# Side-chain edits to a minibinder against an archaeal nascent polypeptide-associated complex protein

## The site and the starting binder

A surface rich in methionine poses an awkward chemical problem: its side chains are oily but flexible, and offer a partner no fixed shape to match. On the nascent polypeptide-associated complex protein of *Methanocaldococcus jannaschii*, such a surface spans a helix and neighbouring strands, with polar and charged groups close by.

Target sequence: MFPGKVNPRMLKKMQKMMKDFGMETEDLDVRKVIFVFDDEEWVFEEPKVQVMDILGVKTYSITGKPKKIKKEKVEEEEEVKVEITEEDVELVAKQCNVSKEEARKALEECNGDIAEAILKLEEEKEEN

Starting binder, 93 residues: NPLIEFLRYAARGVEKIFEEAPEKAPQAVYGLSEEFIEVIREEDDPEIQANIAQMVQRLRETTAAHAGDLTDEQLRQIHDSLDDVEEALRAAN

All structures and binding effects described here are computed, not measured. Each mutant is built on and compared with the current lead, the best design up to that point.

## Contacts across binder helices 1 and 2

Lysine in place of Tyr9, isoleucine in place of Val14 and glutamate in place of Lys24 would, on this prediction, make binding far weaker. In the starting binder, Tyr9 lies against target Met23, Thr25 and Met52 and hydrogen-bonds to Gln50. Binder Val14 touches target Phe21, and binder Lys24 hydrogen-bonds to the backbone of target Leu55. The mutant cannot be placed reliably on the target, and the loss cannot be assigned to any one edit.

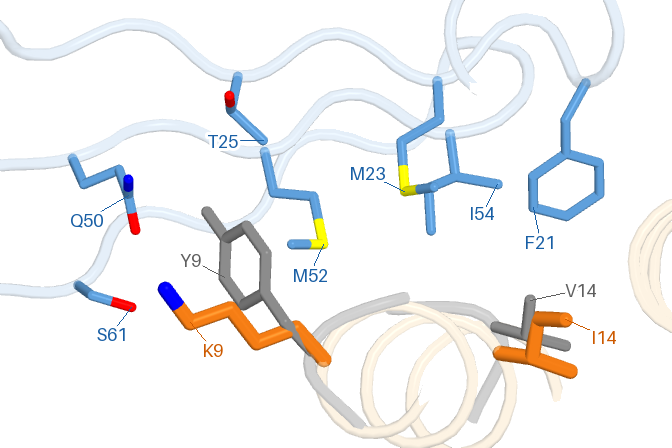
Lysine in place of Tyr9 and isoleucine in place of Val14, with old side chains gray, new ones orange, and target residues including Phe21, Gln50 and Met52 blue. These views use one predicted model apiece and draw its polar contacts as dashes; the text follows the consensus of the predictions, so the two can differ.

With serine in place of Glu34, isoleucine in place of Glu35 and phenylalanine in place of Glu38, predicted binding improves over the current lead. Beforehand, binder Glu34 has no steady partner, Glu35 touches target Met17 near the like-charged Asp20, and Glu38 forms a salt bridge with target Lys16. Afterwards, Ser34 meets target Phe21, Ile35 covers target Met17, Met18 and Phe21, and Phe38 spreads over target Met10, Lys13, Met14 and Met17. The binder also shifts, and its Tyr9 gains hydrogen bonds to the target backbone. Trading acidic groups for uncharged ones probably suits this oily helix, though the individual contributions are unresolved. All three edits are carried forward.

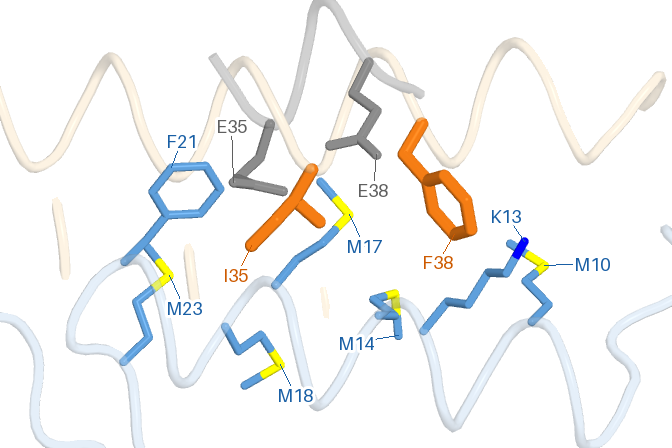
Isoleucine in place of Glu35 and phenylalanine in place of Glu38, with target Met10, Met14, Met17, Met18 and Phe21.

## The contact face of binder helix 1

Introducing methionine in place of Ile17 leaves the current lead's modelled grip essentially unchanged. The isoleucine rests on target Ile54 and Val57. Methionine keeps these partners and reaches target Leu55, while binder Ile35 loses target Met17. Gains and losses may cancel, and the edit is not kept.

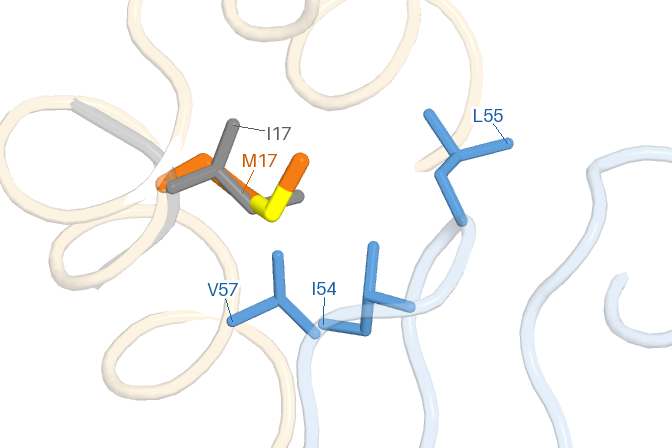
Methionine in place of Ile17, with target Ile54, Leu55 and Val57.

For tyrosine in place of Ile17, the computed verdict is a severely impaired binder. No dependable bound arrangement emerges to compare with isoleucine's contacts on target Ile54 and Val57. A bulky, rigid ring may be unable to fit where flexible methionine can.

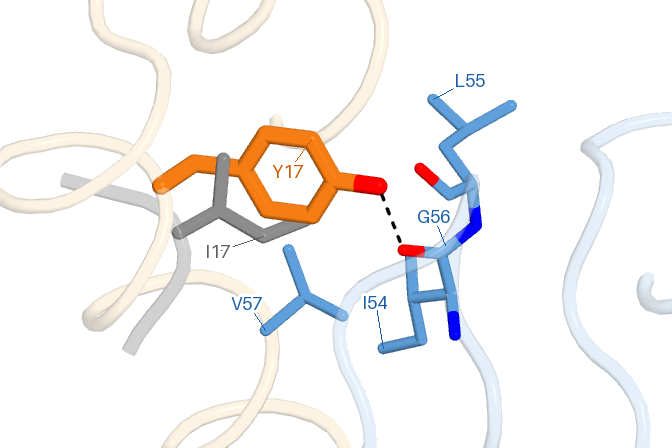
Tyrosine in place of Ile17, with target Ile54, Leu55, Gly56 and Val57.

The binder with glutamate in place of Phe6 is predicted to be comparable to the current lead. The ring contacts target Met14, Met18 and Met52, whereas glutamate retains only Met14. New contacts elsewhere, including binder Leu7 with target Met14, may offset the expected cost of a charge among methionines. Phe6 stays.

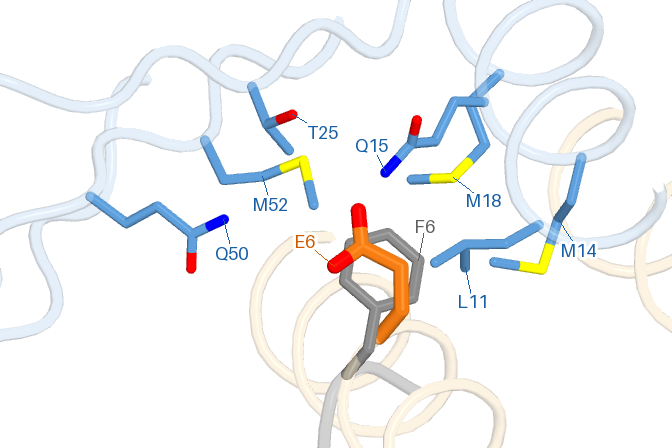
Glutamate in place of Phe6, with target Met14, Met18 and Met52.

## The target's helix, strand backbone and amino terminus

On this prediction, tyrosine in place of Phe38, methionine in place of Val39 and leucine in place of Glu42 would weaken binding. Tyr38 keeps target Lys13 and Met17 but gives up Met10 and Met14. Met39 holds target Met14 without valine's contact to Met10, while Leu42 touches target Met10 as glutamate does. Binder Tyr9 also exchanges its backbone hydrogen bonds to target Gln50 and Met52 for a bond to Ser61. The combined edits may disturb how the helices fit together, and none is retained.

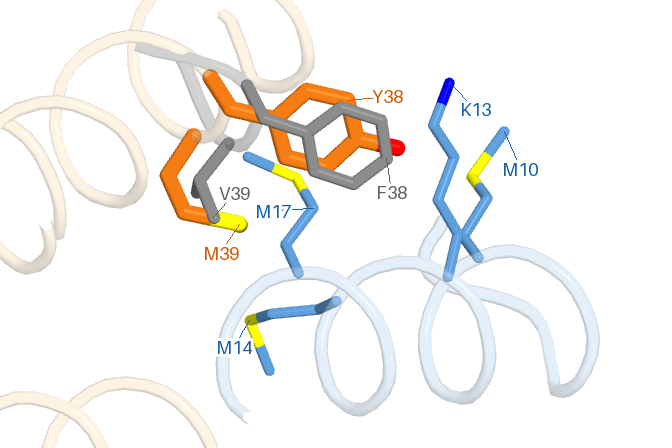
Tyrosine in place of Phe38 and methionine in place of Val39, with target Met10, Lys13, Met14 and Met17.

With asparagine in place of Tyr9, computed binding holds steady. Tyrosine hydrogen-bonds to the backbone of target Gln50, Met52 and Thr59, while the shorter asparagine bonds to target Ser61 instead. The tyrosine network therefore appears dispensable, although replacing it brings no gain and the lead is unchanged.

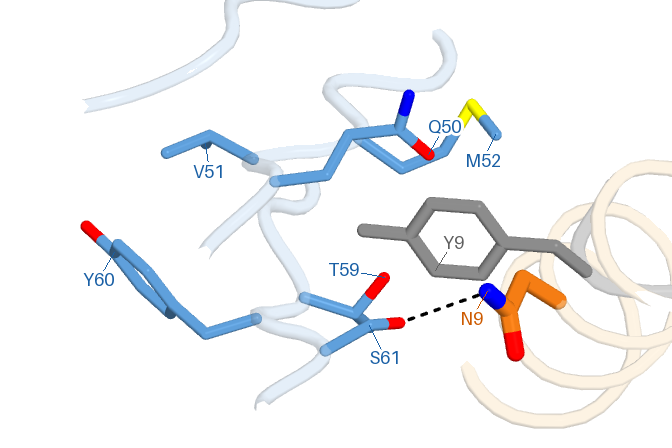
Asparagine in place of Tyr9, with target Gln50, Met52, Thr59 and Ser61.

Putting phenylalanine in place of Pro2 leaves the predicted grip much as it is. Proline has no persistent partner in the current lead, and the new ring finds target Pro3, while binder Val39 loses target Met10. Contact with a probably mobile terminal loop may be worth little, and the edit is dropped.

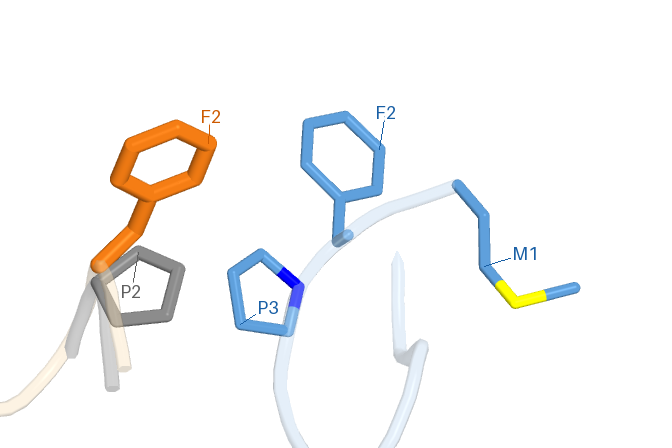
Phenylalanine in place of Pro2, with target Met1, Phe2 and Pro3.

For asparagine in place of Tyr9, glutamate in place of Phe38 and methionine in place of Glu43, the modelled verdict is an equivalent binder. Asn9 replaces tyrosine's backbone bonds with hydrogen bonds to target Gln50 and Ser61. Glu38 loses target Met10 and Met14 but forms a salt bridge with Lys13, and Met43 preserves the existing contact with target Met10. The new polar pairings may compensate for lost packing. In this combination, at least, binder position 38 does not need a ring. The edits are not carried forward.

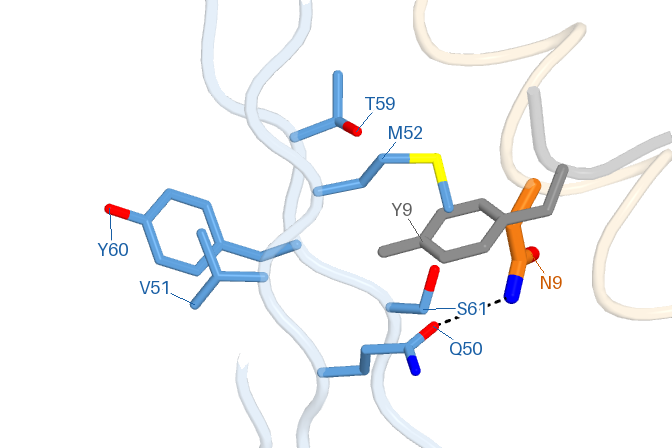
Asparagine in place of Tyr9, beside target Gln50, Val51, Met52 and Ser61.

## Packing along the target's strands and helix

Valine in place of Ile17 would, by this calculation, make binding slightly stronger. Both side chains sit on target Ile54 and Val57, so the contacts do not explain the gain. Taken with the neutral methionine and the damaging tyrosine, the result suggests a spot with limited room. Val17 joins the current lead.

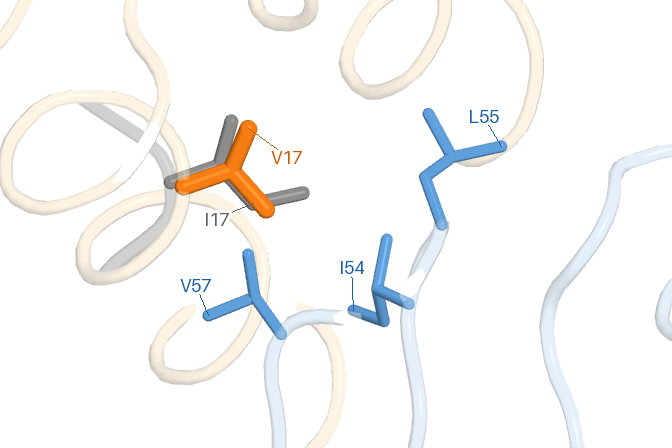
Valine in place of Ile17, with target Ile54, Leu55 and Val57.

With leucine in place of Phe6, predicted binding stays level with the current lead. Leucine keeps target Met14 and Met18 but lacks the ring's contacts with target Phe2 and Met52. As with glutamate, binder position 6 seems not to depend on an aromatic group. The edit is not adopted.

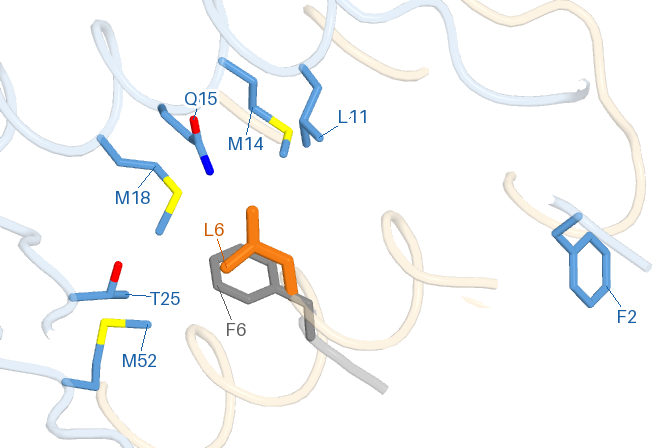
Leucine in place of Phe6, with target Phe2, Met14, Met18 and Met52.

Installing valine in place of Ile35 makes no clear difference to the computed grip. In the current lead, isoleucine contacts target Met17, Met18 and Met23, while valine meets target Met14, Met17 and Met18. The pliable methionines plausibly accommodate either branched side chain, and Ile35 remains.

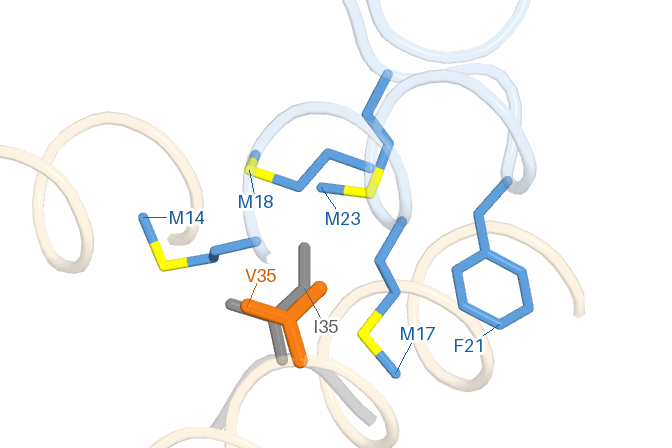
Valine in place of Ile35, with target Met14, Met17, Met18 and Met23.

The binder with proline in place of Tyr9 is expected to bind about as well as the current lead. Proline loses tyrosine's hydrogen bonds and only grazes target Gln50 and Met52. It also tends to disrupt helices, so the local changes do not account for the tolerance. New contacts of binder Pro2 with target Val6 and Leu11 may compensate. Tyr9 is kept.

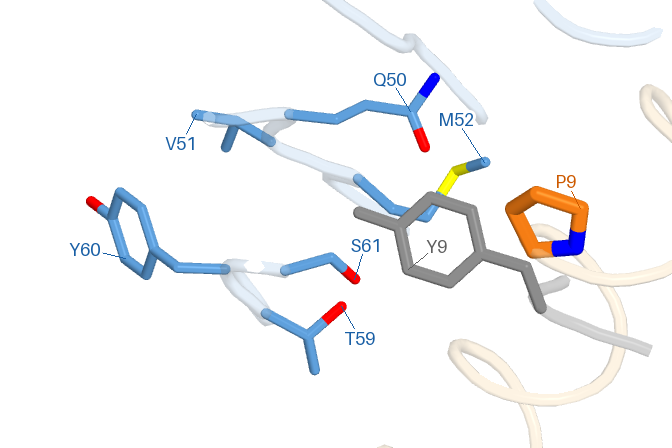
Proline in place of Tyr9, with target Gln50, Met52, Thr59 and Ser61.

For isoleucine in place of Ala10, the predicted verdict is a slightly improved binder. Alanine scarcely reaches target Met23, Met52 and Ile54, whereas isoleucine settles against Met18 on the target's helix and Met52 on a strand. It probably fills spare space between them. The gain may be limited because binder Phe6 loses target Phe2 and Met52, and binder Tyr9 loses its backbone bond to target Gln50. The edit is carried forward.

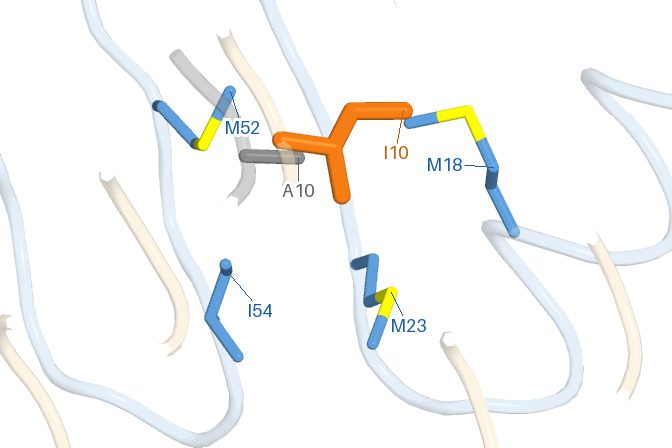
Isoleucine in place of Ala10, with target Met18, Met23, Met52 and Ile54.

## The interface as a whole

The best design in the series differs from the start by Ile10, Val17, Ser34, Ile35 and Phe38. It is predicted to bind far better than the starting binder, with moderate confidence in the modelled interface.

Final sequence: NPLIEFLRYIARGVEKVFEEAPEKAPQAVYGLSSIFIFVIREEDDPEIQANIAQMVQRLRETTAAHAGDLTDEQLRQIHDSLDDVEEALRAAN

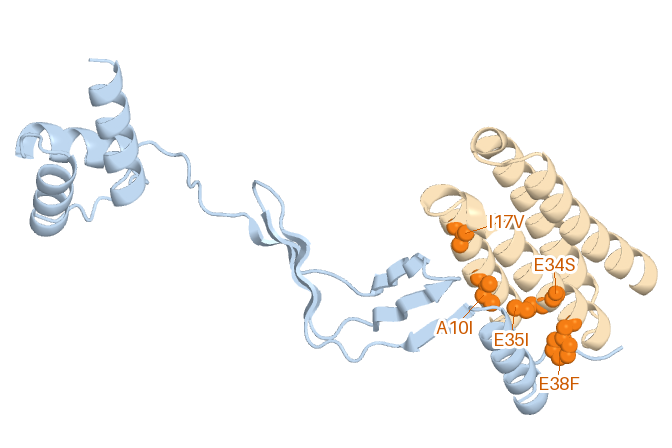
The whole final complex, with the target pale blue, the binder pale orange and side chains that differ from the start as orange spheres.

The predictions favor a largely nonpolar face against the target's methionine-rich helix. On binder helix 2, this means small, uncharged Ser34 beside target Phe21, a branched aliphatic residue at position 35, and Phe38 across target Met10, Met14 and Met17, with the benefit established only for the group. On binder helix 1, they modestly favor isoleucine at position 10, between target Met18 and Met52, and compact valine at position 17, against target Ile54 and Val57. Binder positions 2, 6 and 9 accept each single replacement tried, even where the original contacts look extensive.

The predictions disfavor tyrosine at binder position 17, the combination of Lys9, Ile14 and Glu24, and, less severely, the combination of Tyr38, Met39 and Leu42. Overall, they favor nonpolar side chains sized to the available space over added bulk alone.